Client: The target is a MobA-like NTP transferase domain-containing protein from Propionibacteriales, possibly one domain of it. The binder, a 66-residue minibinder, covers a mostly greasy surface of loops and short helical stretches, dotted with charged residues. These are the two starting sequences.

Target: MPSAEEGHGVDGLAVIVLAGGESRRFGSDKLVAYLDTRTLLEHALDGIPADTPIAVVGPERPLSRAVTFLREDPPGGGPAAGLVAGLQWALGRHASVIATLPGDAPAGGRAALQLVRALTANPDQRSPSVDGERGVATDPEAVVAVDAEGREQVLQLALRPNVAEALIELAGPGAGHGESVRRLLHRLPRSPRQVELSADLTSDIDTTAQLRARG

Starting binder: GVTVLRRYRLAPNIYADLFRDPDTGREFLLPYERDPDDPDSPIDPLGDYDAMREAVAEVRRIIAEQ

Client: How does the starting binder sit on that surface?

Consultant: Its strands lie along the target's F26 to L40 stretch. Binder F19, F28 and L30 pack there, D21 pairs with the target's K30, and L29 shares a backbone hydrogen bond with the target's Y34. The binder's first helix adds Y49, R53, V56 and R60, which reach the target's E42, P62, Y34 and D36. Structures and effects alike are computed: each effect is an interface score from a structure prediction model, with no experiment behind it. A variant replaces the reference, the best design so far, only if it is predicted to improve on it.

Client: Take F19L first. F19 is on strand 2, against the target's F26 and A33. What does the substitution do?

Consultant: It is predicted to be highly damaging, so the reference stands. The model no longer places L19 against the target with any confidence. Leucine is greasy too, so the loss probably reflects the missing aromatic ring.

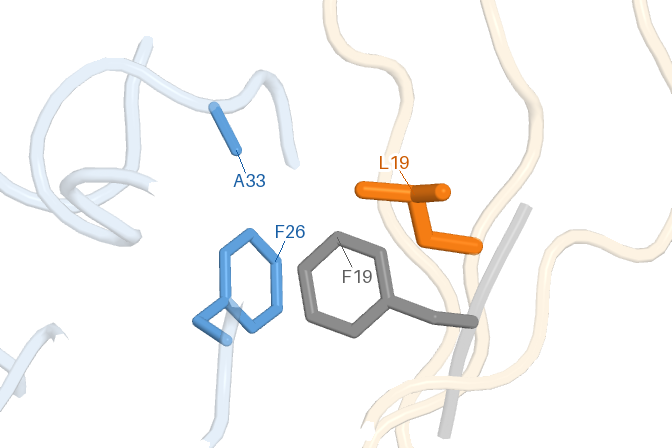
Close-up of F19L, with the old side chain in gray, the new one in orange and the target's F26 and A33 in blue. These views use one predicted model apiece and draw its polar contacts as dashes; the discussion ignores those that don't recur across predictions.

Client: And I43K, in the loop before the first helix?

Consultant: The modelled interface improves, and K43 enters the reference. Neither I43 nor K43 holds a steady contact with the target. Nearby, binder P45 now packs on the target's V32, while R26 gives up D206. These contacts don't really explain the gain; a lysine may simply suit an exposed spot better than a greasy isoleucine.

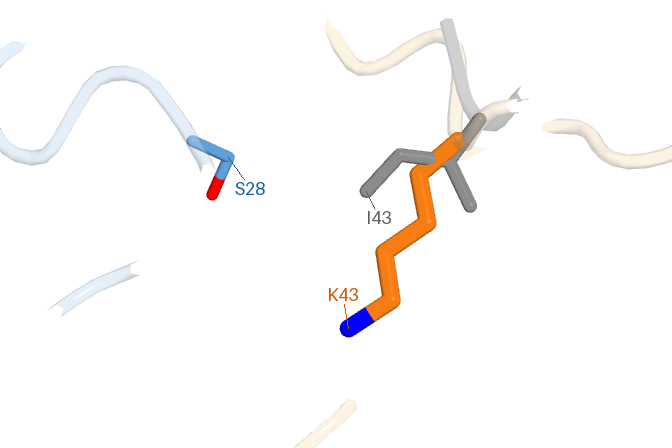
Close-up of I43K, with the target's S28 drawn.

Client: L46K puts a lysine in the same loop, where L46 packs on the target's V32 and P62. How does it fare?

Consultant: Predicted binding is much weaker, and L46 stays. The modelled pose loses its confidence. L46 sits against two greasy residues, and a charged lysine is likely a poor replacement there.

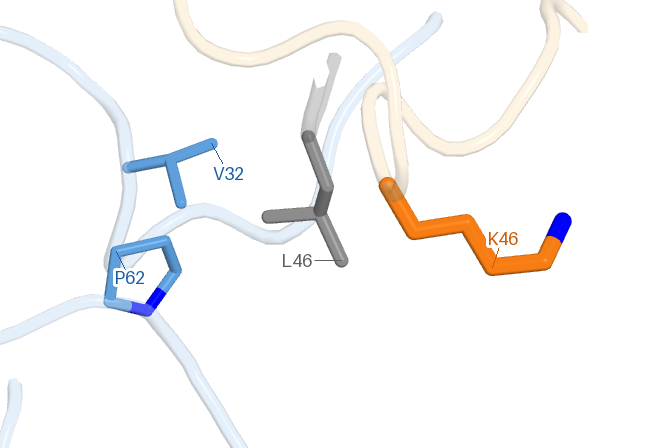
Close-up of L46K, with the target's V32 and P62 drawn.

Client: What about R53H, on the first helix, where R53 lies against the target's Y34?

Consultant: The predicted effect is negative. H53 loses the packing on Y34 and keeps only a hydrogen bond from its own backbone. Binder V2 also loses its backbone bond with the target's R25, and L46 its packing on P62. Histidine is shorter and mostly uncharged, which may be why it serves less well.

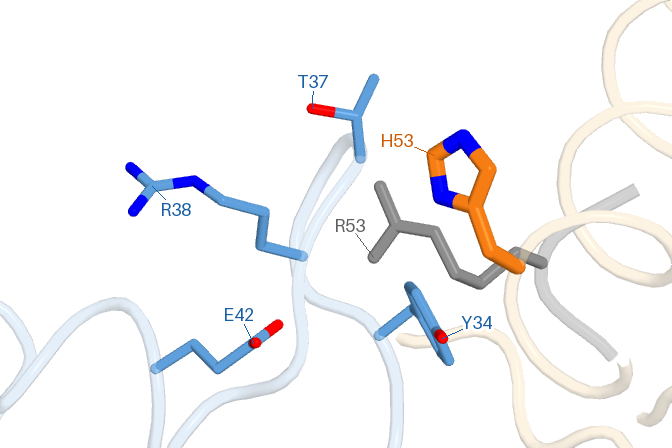
Close-up of R53H, with the target's Y34, T37, R38 and E42 drawn.

Client: F19M/R53H pairs that histidine with a methionine at position 19. What is the result?

Consultant: The modelled interface deteriorates sharply, and neither new side chain is placed with confidence. The pair can't assign blame by itself, but R53H alone does less harm, so F19M probably adds to it. Methionine, like leucine, lacks phenylalanine's ring.

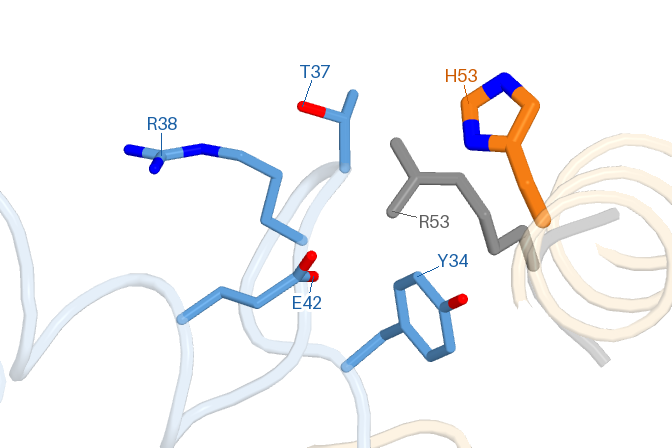
Close-up of R53H in the double variant, with the target's Y34, T37, R38 and E42 drawn.

Client: P45A trims the proline that packs on the target's V32. Does that matter?

Consultant: It is predicted to be tolerated, with essentially no change, so P45 remains. A45 only grazes V32, and binder L46 loses its contact with P62. The smaller side chain offers less surface, yet the prediction hardly registers it.

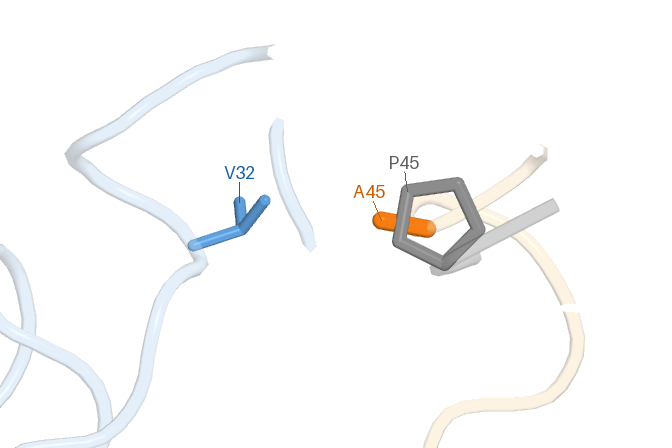
Close-up of P45A, with the target's V32 drawn.

Client: Now F28M, on strand 3. F28 packs on the target's K30, A33, L35 and L40.

Consultant: This substitution is predicted to be advantageous, and M28 joins the reference. It keeps A33, L35 and L40, and exchanges K30 for Y34. Binder D21 now packs on K30 and D23 forms a salt bridge with it. A slimmer, flexible side chain may leave the two aspartates better access to that lysine.

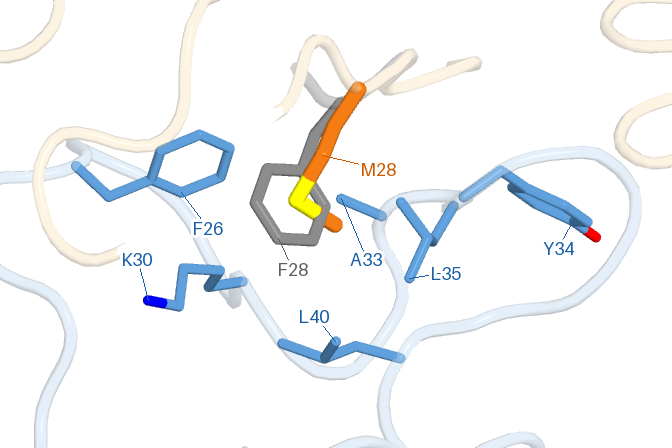
Close-up of F28M, with the target's F26, K30, A33, Y34, L35 and L40 drawn.

Client: L29M/R53Q changes strand 3 and the helix together. What happens?

Consultant: Predicted binding is weaker. M29 keeps the backbone bond with the target's Y34, and Q53 both packs on Y34 and hydrogen-bonds to it. Binder Y49 and M52 even gain contacts, so the contacts don't explain the loss. Losing arginine's charge is one possibility, but the two substitutions aren't separated.

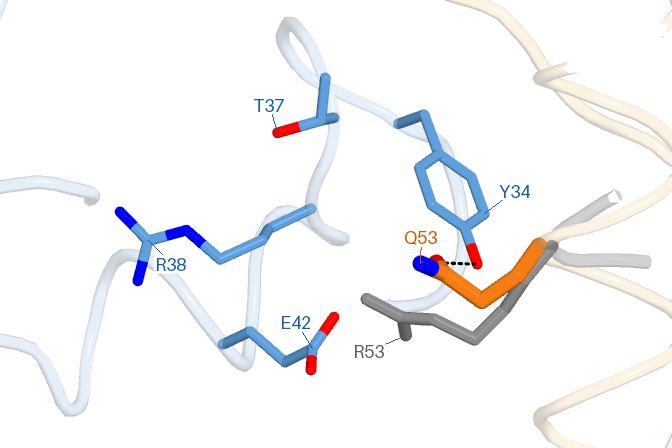
Close-up of R53Q, with the target's Y34, T37, R38 and E42 drawn.

Client: E27K reverses a charge on strand 3, where E27 makes slight contact with the target's L35. How does it score?

Consultant: It is predicted to be very harmful. The binder's pose shifts, K27 finds no steady partner, and L30 loses its packing on V32. The charge reversal is the obvious suspect, though E27's faint contact doesn't account for so large an effect.

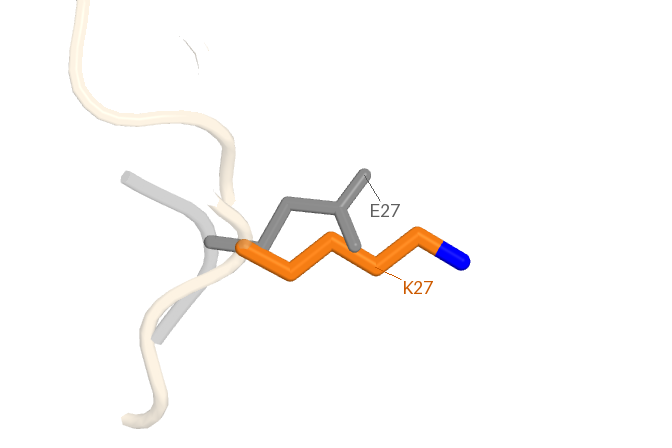
Close-up of E27K, with the old binder laid onto the new pose and no target residue close enough to be drawn.

Client: D21E/Y49D lengthens the acid facing the target's K30 and replaces the tyrosine that bonds to E42 and packs on P62.

Consultant: The predicted effect is strongly negative, and the pose shifts. E21 keeps the salt bridge with K30 but not the packing; D49 keeps P62 but loses the bond to E42. Binder D23 also drops its salt bridge with K30. An aspartate near the like-charged E42 is probably unfavorable, though the variant can't isolate either substitution.

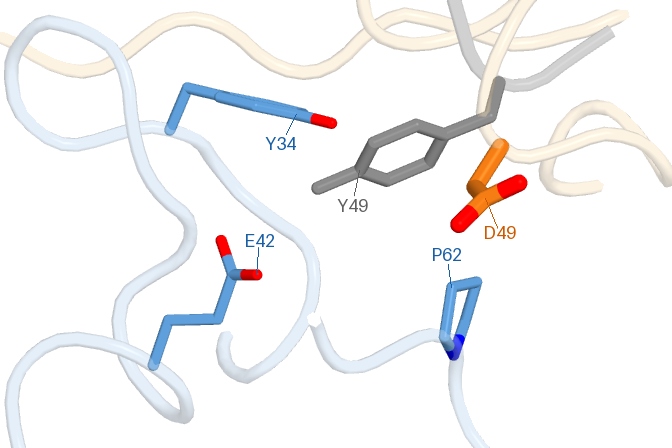
Close-up of Y49D, with the target's Y34, E42 and P62 drawn.

Client: L30K places a lysine where L30 packs on the target's F26, V32 and A33. What follows?

Consultant: Predicted binding is far weaker. K30 of the binder has no steady contact, the pose shifts, and binder M28 and P45 lose packing as well. A charged side chain is likely ill-suited to that greasy pocket.

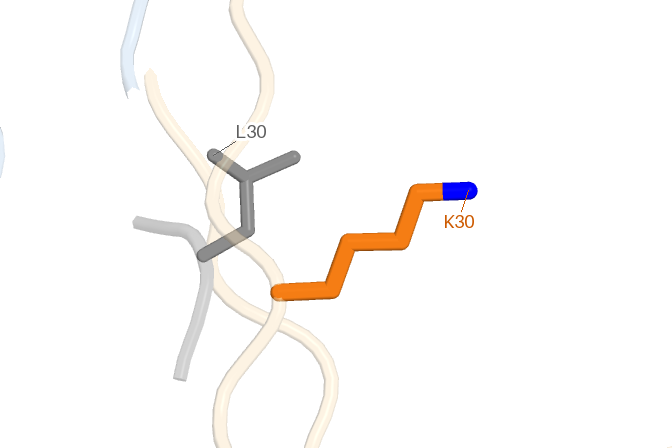
Close-up of L30K, with the old binder laid onto the new pose and no target residue close enough to be drawn.

Client: D23Y/L29V removes the acid paired with the target's K30 and trims the neighbor of L30.

Consultant: The modelled interface deteriorates badly. Y23 only grazes K30, while V29 keeps its backbone bond with the target's Y34. Losing the negative charge opposite a lysine is the likelier cause, but the two substitutions are never tested apart.

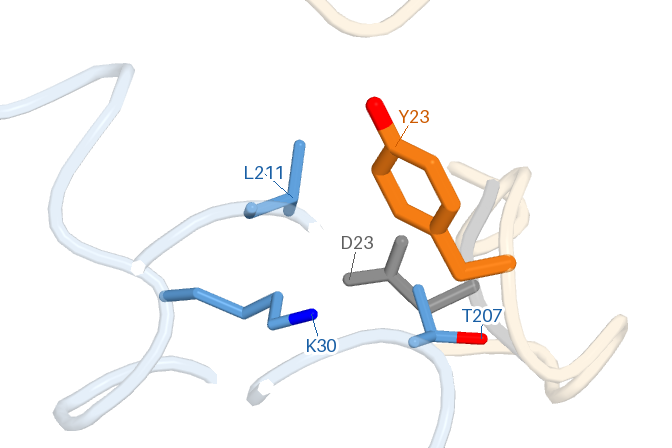
Close-up of D23Y, with the old binder laid onto the new pose and the target's K30, T207 and L211 drawn.

Client: V2D alters the start of the chain. V2 packs on the target's F26 and shares a backbone bond with R25.

Consultant: It is predicted to be severely damaging. D2 keeps neither contact, and the pose shifts. A charged aspartate is probably a poor match for F26's greasy ring.

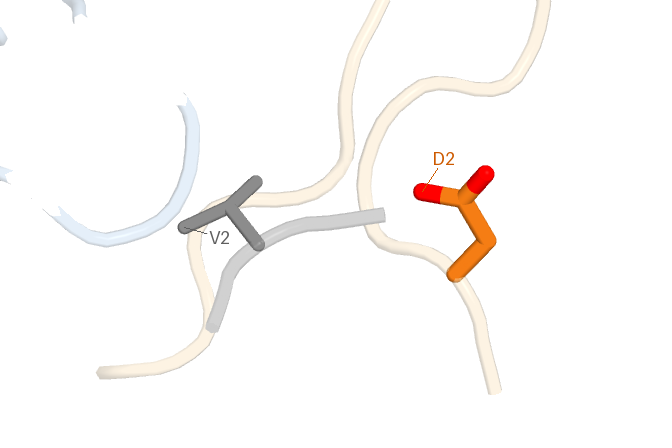
Close-up of V2D, with the old binder laid onto the new pose and no target residue close enough to be drawn.

Client: M28Y returns an aromatic ring to position 28. What is its effect?

Consultant: The substitution is predicted to be harmful, so M28 stays. Y28 packs on the target's K30, A33, L35 and L40 but gives up Y34. Binder D23 loses its salt bridge with K30, and D21 its packing there. As with the original F28, a bulky ring may crowd that lysine.

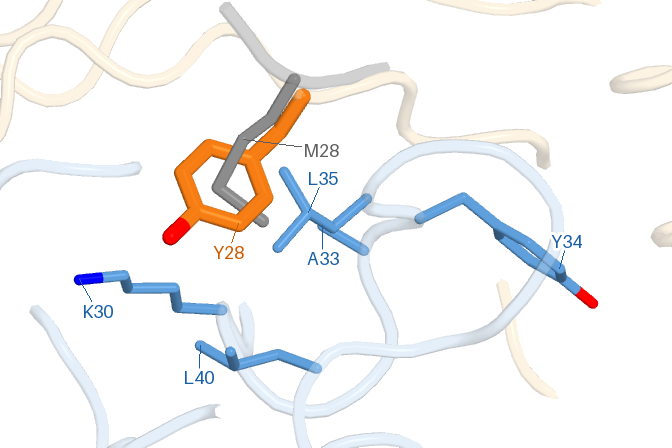
Close-up of M28Y, with the target's K30, A33, Y34, L35 and L40 drawn.

Client: R60Y, further along the helix, replaces an arginine that forms a salt bridge with the target's D36.

Consultant: Predicted binding is weaker. Y60 still packs on D36 and hydrogen-bonds to its backbone, but the salt bridge is gone, and binder P45 leaves V32. The tyrosine's rigid bulk may fit less well here.

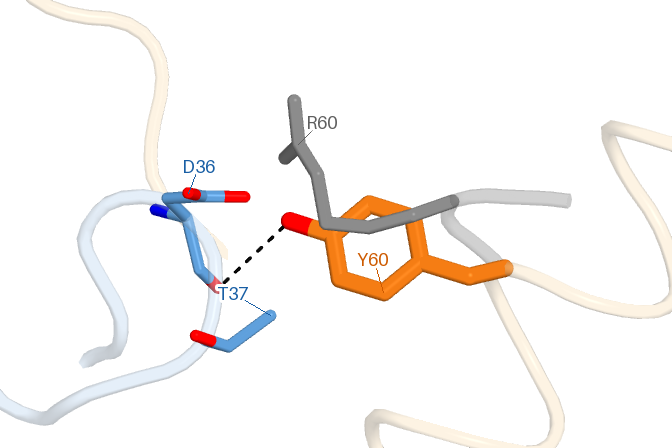
Close-up of R60Y, with the target's D36 and T37 drawn.

Client: R60M also removes that charge. Is the outcome similar?

Consultant: No, it is predicted to be harmless, level with the reference, which keeps R60. M60 only brushes the target's D36 and L211. The salt bridge therefore seems to contribute little to the prediction.

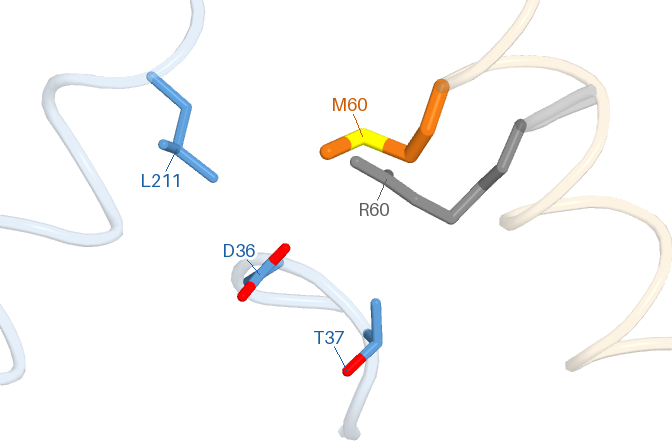
Close-up of R60M, with the target's D36, T37 and L211 drawn.

Client: V2F/R60L combines a larger residue at position 2 with a leucine at 60. What does the model say?

Consultant: The modelled interface improves, and both substitutions enter the reference. The pose shifts: F2 leaves R25 and F26 to pack on the target's S28, D29 and K30, while L60 still packs on D36. Binder L30 and K43 gain G27. F2's larger surface may help, but the gain belongs to the pair.

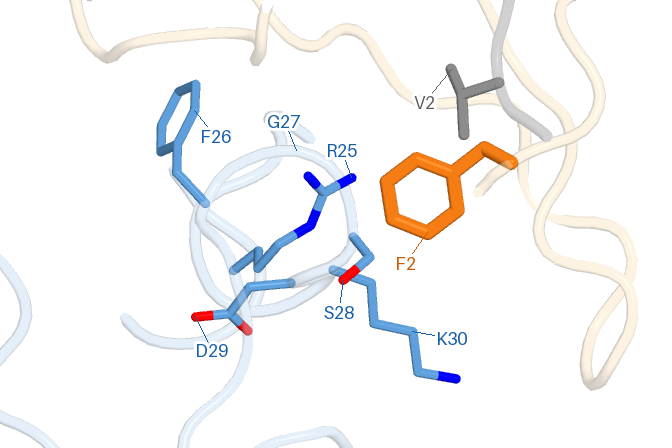
Close-up of V2F, with the target's R25, F26, G27, S28, D29 and K30 drawn.

Client: And R53M, at the arginine against the target's Y34?

Consultant: It is predicted to be extremely damaging, and the model loses confidence in the pose. Methionine is long and flexible but uncharged, so arginine's charge probably matters here.

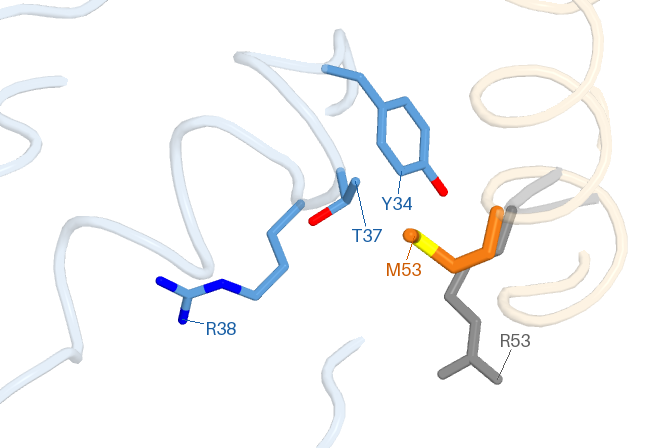
Close-up of R53M, with the variant laid onto the earlier design's pose and the target's Y34, T37 and R38 drawn.

Client: Which design is best overall?

Consultant: The reference carrying V2F, F28M, I43K and R60L. Its predicted binding is far stronger than the starting design's, and its modelled interface is confident.

Final binder: GFTVLRRYRLAPNIYADLFRDPDTGREMLLPYERDPDDPDSPKDPLGDYDAMREAVAEVLRIIAEQ

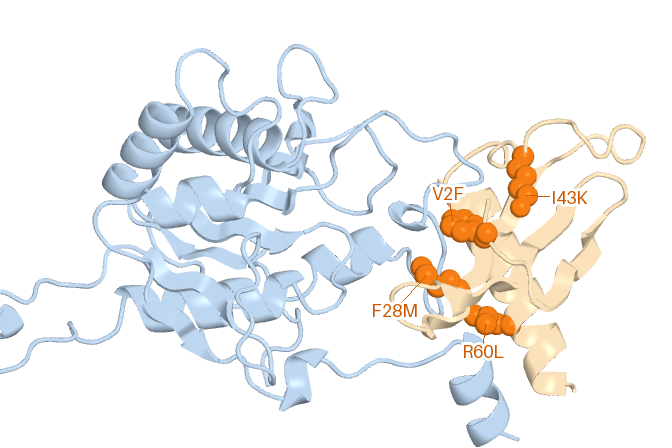
The whole final complex, with the target in pale blue, the binder in pale orange and the side chains that differ from the start as orange spheres.

Client: What, then, does this target want from a binder?

Consultant: The predictions favor a greasy core with charges at chosen points. Position 19 wants phenylalanine; leucine fails, and methionine fails alongside R53H. Positions 30 and 46 want greasy side chains against the target's F26, V32, A33 and P62, and lysine is to be avoided at both. Position 28 favors slim, flexible methionine over an aromatic ring.

Acids at 21 and 23 suit the target's K30, though their replacements are tested only in pairs. Y49 likewise looks worth keeping beside E42 and P62. Arginine is the safest choice at 53, since histidine and methionine both weaken the prediction, as does glutamine alongside L29M. E27 is best not turned into lysine, for reasons the contacts leave open.

Position 2 rejects aspartate and accepts phenylalanine, at least together with R60L. Position 60 doesn't need its charge: methionine is neutral and leucine comes with a gain, but tyrosine is unfavorable. Position 45 tolerates alanine, and position 43 favors lysine over isoleucine.